Student: The target is dihydroorotate dehydrogenase: MLIYKILRSDEWAALQAAGETLGAPVDLADGYIHFSTAETVAATAAKYFTDETGLWLLAVDVDACGAALKWEPARDTLFPHLYRSLSLAEVVWAKPLPLGDDGHIFPEL

The starting design is a 79-residue minibinder: SSVARLVRLLASYFGTKMPIEVARKLAAEVAREVESLPEDASDEEVTEFVVERVLKEAPDLDPEELRAYARRAIKIYRQ

Structure prediction before any mutation:
């Protein structure tokens, strides 16, 4: 099962260069890395990344996260939160997340 | 658990704020200085050291964002 993180281009470049991240500014503020599921990621893009370009979609395997991944309630469903850093080695794939006419264009999830 | 990991965590944050090569250099300098602090310094004392040291080099960073990141990175490093 894959979970997903949207990063801005500078955040993705910094992760690639450093090999590890504690997340985006909102993750720093909250104390864990926010992920989305295949079912929630489009809504996340629409709500928090409205009209932004230069985005990247990262896929991470739930099983690789281990016990530091917790499923916690938000917006009437459970969301995956990672209570540790994310290693570049844990990223299964990363793809551009382009902006189309009706929001971001997702690959098949 | 190692100074190399602290370098990676700091460089990850700094790389979103400054050019990557500057970020790596600053992260390495700060991590080496943290390693030299007394082992009985509290996590908060080490965190404030990092905040003050980084703001000396990059005074336009948000102090509260930096502190939050440094606190998490130091907790990871010292566990």
């Amino acid at each position: 099962m894959l979970i997903y993180k949207i990063l801005r281009s500078d955040e993705w470049a910094a992760l690639q260069a450093a090999g590890e991240t504690l997340g985006a500014p909102v993750d720093l503020a909250d104390g864990y890395i926010h992920f989305s599921t295949a079912e929630t990621v489009a809504a996340t893009a629409a709500k928090y990344f409205t009209d932004e370009t230069g985005l990247w979609l990262l896929a991470v395997d739930v099983d690789a996260c281990g016990a530091a991944l917790k499923w916690e309630p938000a917006r009437d469903t459970l969301f995956p939160h990672l209570y540790r850093s994310l290693s570049l080695a844990e990223v299964v794939w990363a793809k551009p997340l382009p902006l189309g006419d009706d929001g971001h264009i997702f690959p098949e999830l | 658990s190692s100074v190399a990991r602290l370098v990676r965590l700091l460089a990850s944050y700094f790389g979103t704020k400054m050019p990557i090569e500057v970020a790596r250099k600053l992260a390495a300098e700060v991590a080496r200085e943290v390693e030299s602090l007394p082992e009985d310094a509290s996590d908060e004392e080490v965190t404030e050291f990092v905040v003050e040291r980084v703001l000396k080099e990059a005074p336009d960073l948000d102090p509260e964002e930096l502190r939050a990141y440094a606190r998490r990175a130091i907790k990871i490093y010292r566990q």

How does it sit on the target?

Tutor: Every structure and binding effect here is computed, not measured. On binder helix 1, Arg5 and Arg8 form salt bridges with target Glu20, and Ser12 hydrogen-bonds to that residue's backbone and to target Thr21. Binder Leu9 lies against target Glu20 and Leu22, Tyr13 against target Leu28, and Thr16 against target Glu11. From helix 2, Ile20 and Arg24 meet target Ala17. From helix 4, Tyr69 covers target Leu22 and Leu28, while Arg72 meets target Leu22 and Gly31.

Student: With that as the baseline, what is expected from isoleucine in place of binder Leu61?

Tutor: Binding is likely comparable, so the baseline stays. Neither side chain keeps a lasting contact with the target from this loop position.

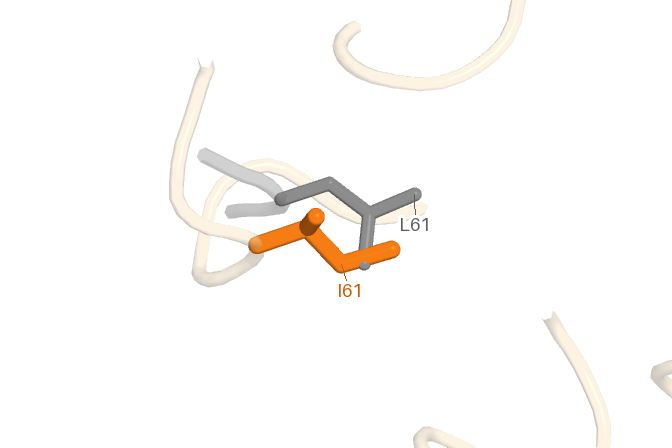
Isoleucine (orange) in place of binder Leu61 (gray), with no target residue (otherwise blue) near enough to draw. In every panel, a dashed line is a polar contact in that particular model; the discussion ignores those that don't recur across predictions.

Student: Can a candidate with glutamine in place of binder Arg5 out-bind the baseline?

Tutor: Yes, it is predicted to, and it becomes the baseline. Arginine's salt bridge with target Glu20 and hydrogen bond to target Ser85 give way to a hydrogen bond with Glu20. Since binder Arg8 already pairs with that acid, a neutral amide may be enough here.

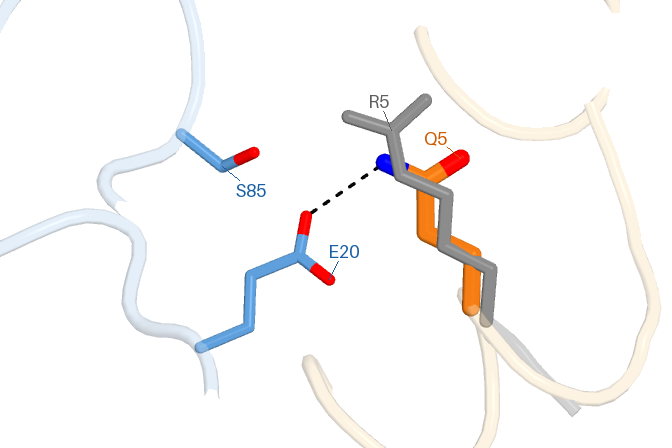
Glutamine in place of binder Arg5, with target Glu20 and Ser85.

Student: Is binding worse or better with valine in place of binder Arg8?

Tutor: Far worse, by prediction, and no reliable bound arrangement emerges. Arginine lies against target Glu20 and pairs with its charge. Short, nonpolar valine cannot form that salt bridge, which probably explains the loss.

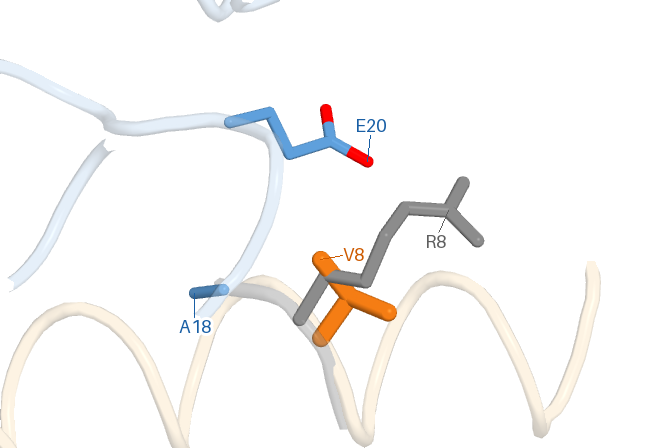
Valine in place of binder Arg8, with target Ala18 and Glu20.

Student: What should I expect from serine in place of binder Arg8, plus alanine in place of binder Glu65?

Tutor: Binding is likely much impaired, with the binder's placement uncertain. Serine cannot keep the salt bridge to target Glu20, whereas Glu65, on helix 4, only grazes target Pro25 and Leu28. Losing arginine is the likelier cause, but this candidate doesn't separate the two.

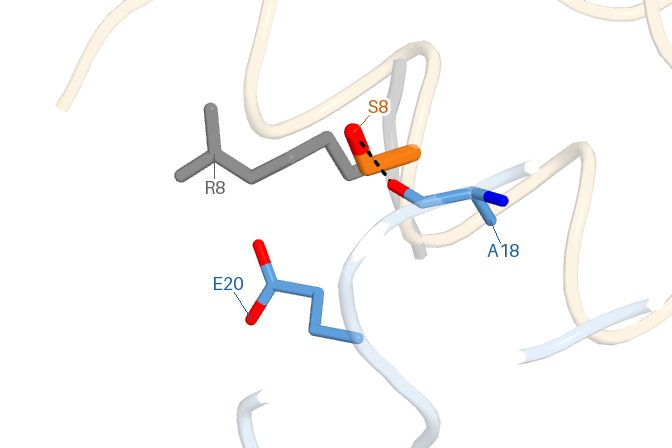
Serine in place of binder Arg8, with target Ala18 and Glu20.

Student: Can phenylalanine in place of binder Thr16 beat the baseline?

Tutor: No, it is predicted to fall far short, without a convincing fit. Threonine rests against Glu11 on a target helix, and a large aromatic ring may be too bulky for that polar spot.

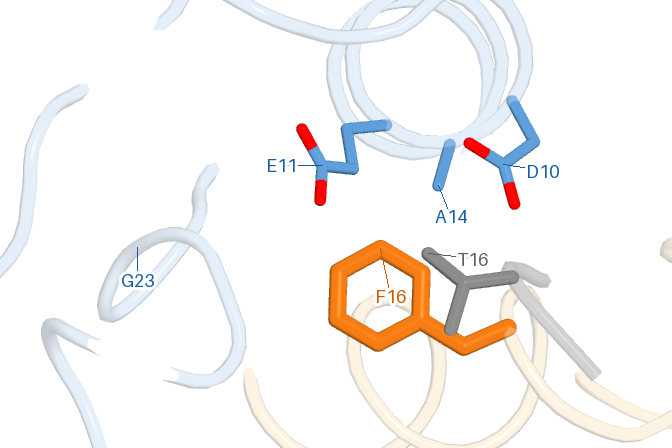
Phenylalanine in place of binder Thr16, with target Asp10, Glu11 and Ala14.

Student: Is the binder worse or better with lysine in place of its Arg24 and alanine in place of its Val46?

Tutor: Better in the prediction, and both replacements carry forward. Lysine settles against target Ala17, which arginine only brushes in the baseline. Position 46, on helix 3, has no lasting target contact either way. That points toward lysine, though the pair alone cannot assign credit.

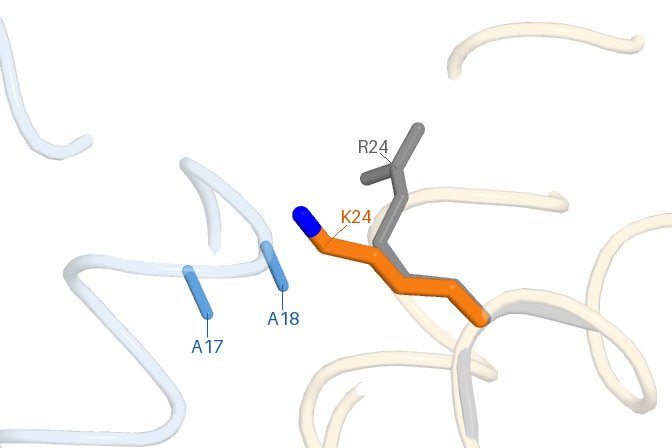
Lysine in place of binder Arg24, with target Ala17 and Ala18.

Student: What is expected with arginine back in place of binder Lys24?

Tutor: Binding is likely impaired, so lysine stays. Arginine hydrogen-bonds to the backbone of target Ala17, whereas lysine packs against that residue. Because binder Ala46 is retained, this isolates a preference for lysine, perhaps because its flexible hydrocarbon stem fits the small alanine better.

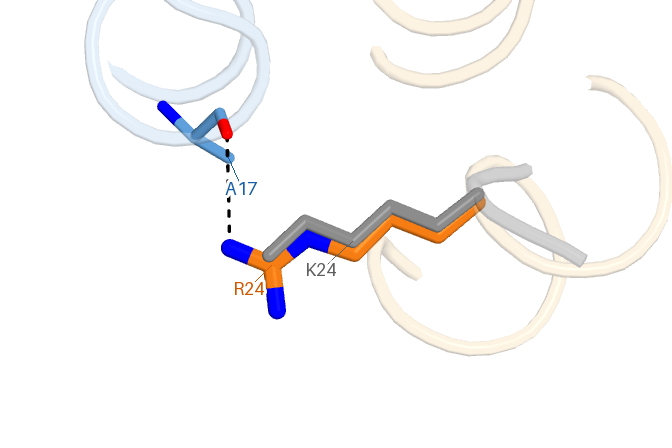
Arginine in place of binder Lys24, with target Ala17.

Student: Can a candidate with glutamate in place of binder Gln5 out-bind the baseline?

Tutor: No, its computed binding falls far short. Glutamate still lies against target Glu20, but the amide's hydrogen bond is gone and two negative charges now sit together. With the shape so similar, repulsion is the probable cause.

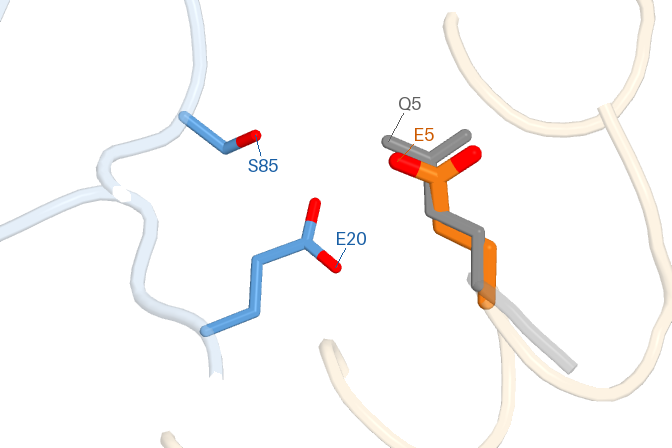
Glutamate in place of binder Gln5, with target Glu20 and Ser85.

Student: And is glutamate in place of binder Arg8 worse or better?

Tutor: Predicted binding is far worse, with no dependable placement. Arginine touches target Ala18 and forms the salt bridge with target Glu20. Reversing its charge presumably turns that attraction into repulsion.

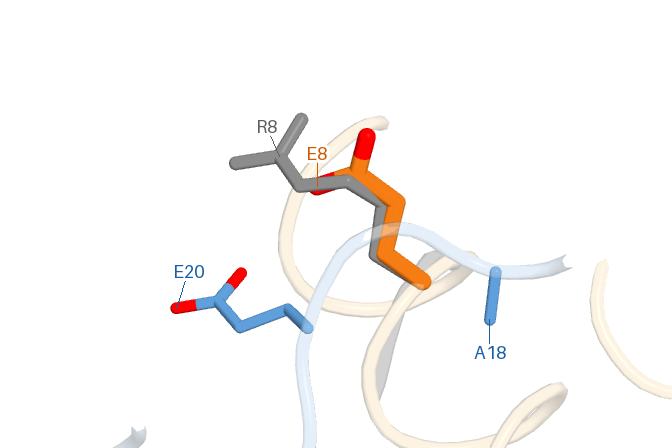
Glutamate in place of binder Arg8, with target Ala18 and Glu20.

Student: What is the outlook for valine in place of binder Ile76?

Tutor: Likely comparable binding, and the baseline stays. Isoleucine reaches target Leu22 from helix 4, while the shorter valine keeps no steady contact. That touch appears to contribute little.

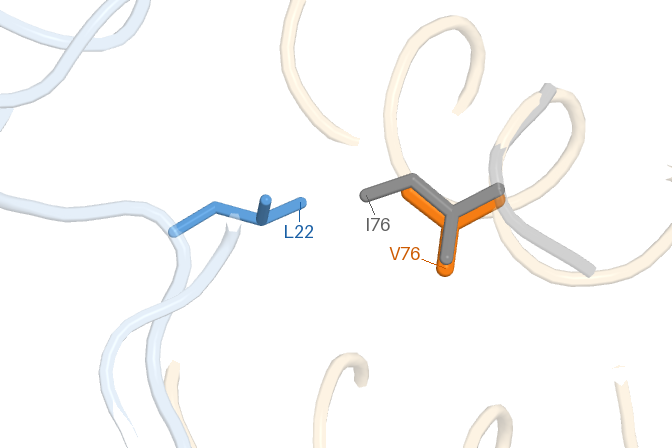
Valine in place of binder Ile76, with target Leu22.

Student: Can asparagine in place of binder Gln5, with tyrosine in place of binder Arg72, beat the baseline?

Tutor: No, the pair is predicted to fall far short, leaving the complex ill defined. In the baseline, Gln5 hydrogen-bonds to target Glu20, and Arg72 skims target Leu22, Gly31 and Arg84. The shorter amide might not reach, or the rigid ring might not fit, but neither replacement can be blamed separately.

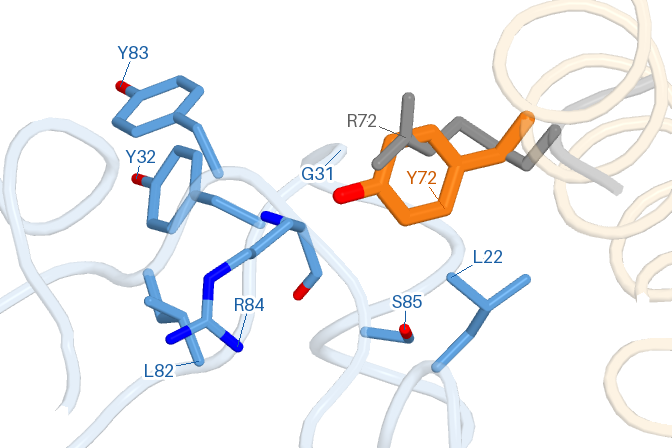
Tyrosine in place of binder Arg72, with target residues including Leu22, Gly31 and Arg84.

Student: Is binding worse or better with leucine in place of binder Tyr69?

Tutor: Far better, as modelled, and this candidate becomes the baseline. Leucine meets the same target residues as tyrosine, Leu22 and Leu28. Elsewhere, binder Thr16 gains contact with target Asp10, and binder Ile76 loses target Leu22. A compact aliphatic side chain may nest between the target leucines better than a polar-tipped ring, although the contacts alone don't explain so large a gain.

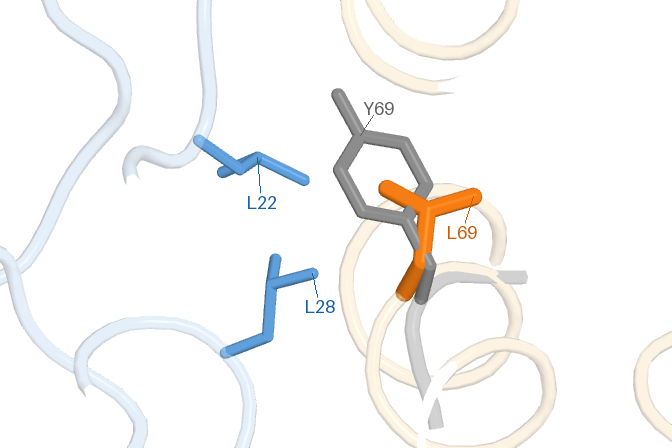
Leucine in place of binder Tyr69, with target Leu22 and Leu28.

Student: What is expected from lysine in place of binder Thr16?

Tutor: Binding is likely much impaired, and no trustworthy arrangement emerges. Threonine sits against target Asp10 and Glu11, so a positive charge might seem suitable. Yet both lysine and phenylalanine fare badly, suggesting that small size matters more here than charge.

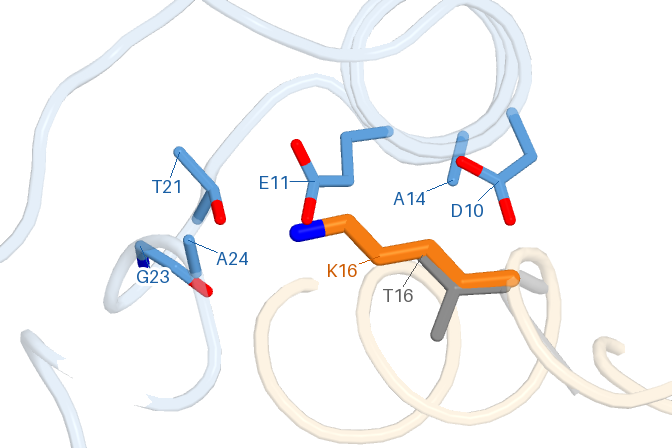
Lysine in place of binder Thr16, laid onto the earlier design's pose, with target residues including Asp10 and Glu11.

Student: Can asparagine in place of binder Lys24 outdo the baseline?

Tutor: No, it is expected to fall far short, and its position on the target is unresolved. Asparagine is shorter and probably cannot reproduce the way lysine's stem lies against target Ala17.

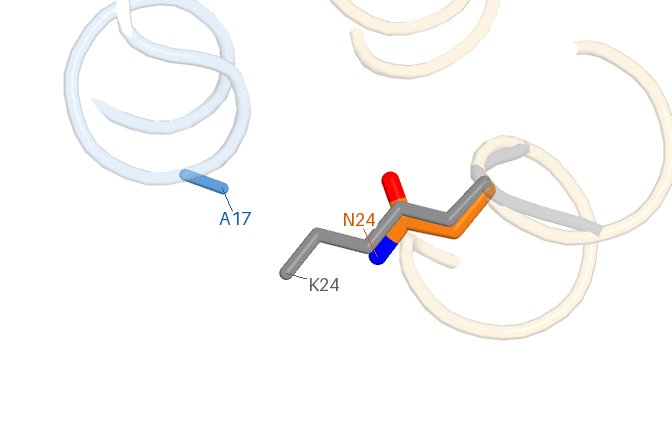
Asparagine in place of binder Lys24, laid onto the earlier design's pose, with target Ala17.

Student: On this baseline, is isoleucine in place of binder Leu61 worse or better?

Tutor: Neither; predicted binding is about the same, and leucine stays. As before, neither residue engages the target steadily from this loop.

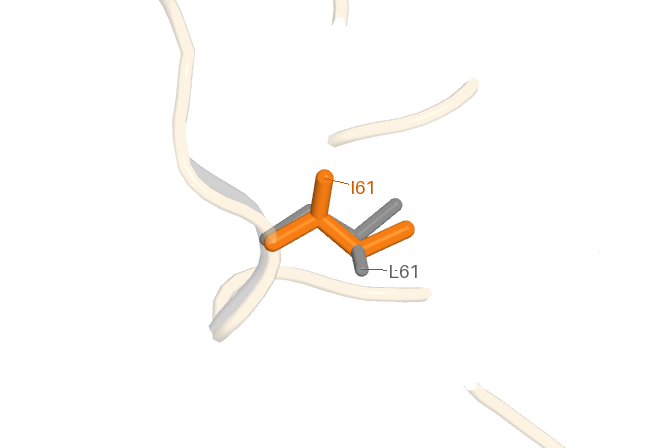
Isoleucine in place of binder Leu61, with no target residue near enough to draw.

Student: What should I expect from tyrosine in place of binder Gln5?

Tutor: Likely impaired binding. Tyrosine lies against target Glu20 and hydrogen-bonds to target Ser85, but gives up glutamine's hydrogen bond to Glu20. Binder Arg8 also loses its packing against Glu20, while binder Leu9 loses its contact with target Thr21 and binder Ser12 its hydrogen bond there. The ring may be nudging helix 1 out of place.

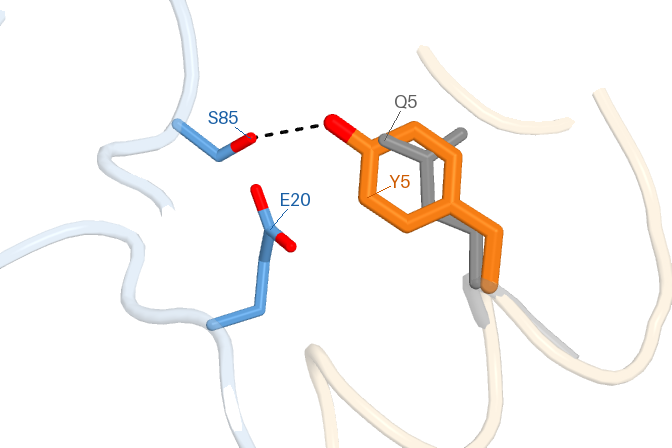
Tyrosine in place of binder Gln5, with target Glu20 and Ser85.

Student: Can a candidate with arginine back in place of binder Gln5 out-bind the baseline?

Tutor: No, the prediction is roughly a tie, so glutamine stays. Arginine restores the salt bridge with target Glu20 and the hydrogen bond to target Ser85, while binder Leu9 loses touch with target Thr21. Glutamine's earlier advantage seems to depend on the rest of the binder.

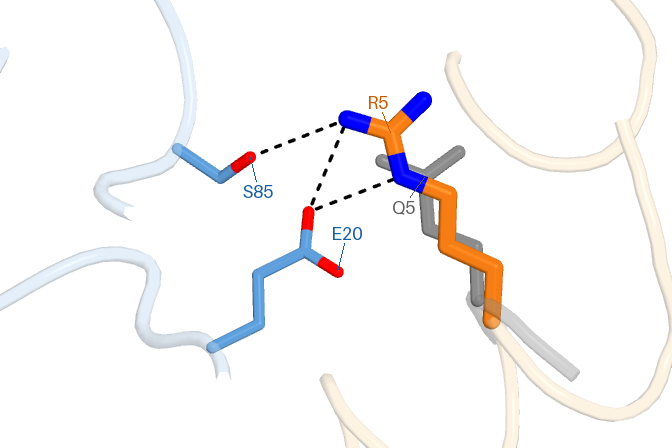
Arginine in place of binder Gln5, with target Glu20 and Ser85.

Student: Is binding worse or better with lysine in place of binder Arg8 and tryptophan in place of binder Lys24?

Tutor: Far worse, as computed, and the binder sits differently. Lysine keeps the salt bridge to target Glu20 but lacks arginine's contact with target Ala18. Position 24 leaves target Ala17, with tryptophan meeting target Leu22, Tyr83, Arg84 and Ser85 instead. The large ring may drive the shift, but the two effects aren't separated.

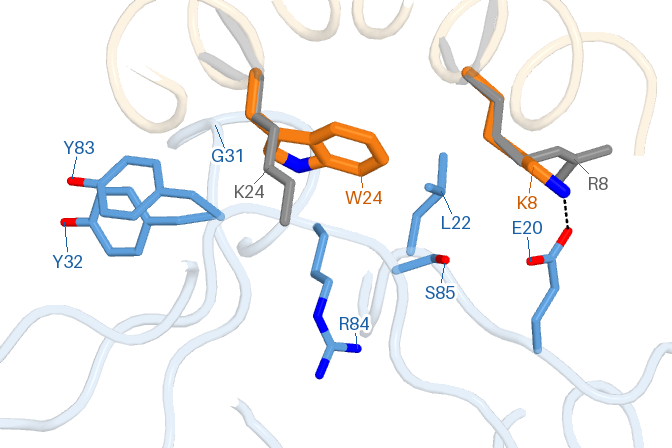
Tryptophan in place of binder Lys24 and lysine in place of binder Arg8, with the old binder laid onto the new pose, near target Glu20, Leu22 and Tyr83.

Student: Which design comes out best, and what does this target want from a binder?

Tutor: The best carries Gln5, Lys24, Ala46 and Leu69, and is predicted to bind far better than the start, with a confidently modelled interface: SSVAQLVRLLASYFGTKMPIEVAKKLAAEVAREVESLPEDASDEEATEFVVERVLKEAPDLDPEELRALARRAIKIYRQ

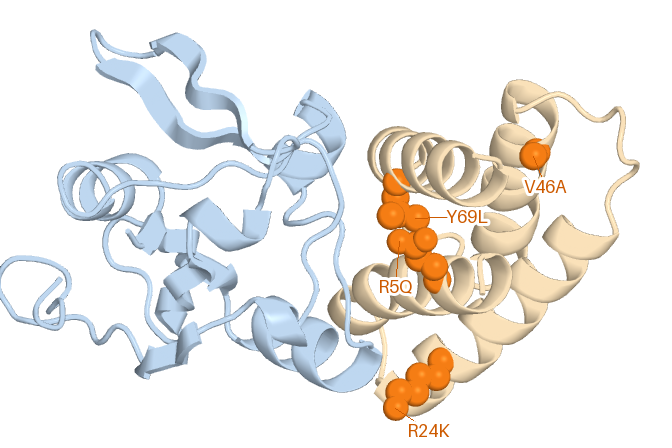
The final complex, with the target pale blue, the binder pale orange and side chains that differ from the start as orange spheres.

Tutor: The predictions favor a binder whose helix 1 holds the target loop from Glu20 to Leu22. That means arginine at binder position 8 for the salt bridge, and glutamine or arginine at position 5 as another partner for target Glu20. Binder Leu9 and Ser12 also hold this loop, though no replacement tests them.

Around that core, they favor leucine at binder position 69 against target Leu22 and Leu28, small threonine at 16 beside target Asp10 and Glu11, and lysine at 24 against target Ala17. Binder positions 61 and 76 tolerate the conservative replacements tried. The predictions argue against acids facing target Glu20 and, in the binder, against short side chains at 8, tyrosine at 5, large side chains at 16, and asparagine or arginine at 24.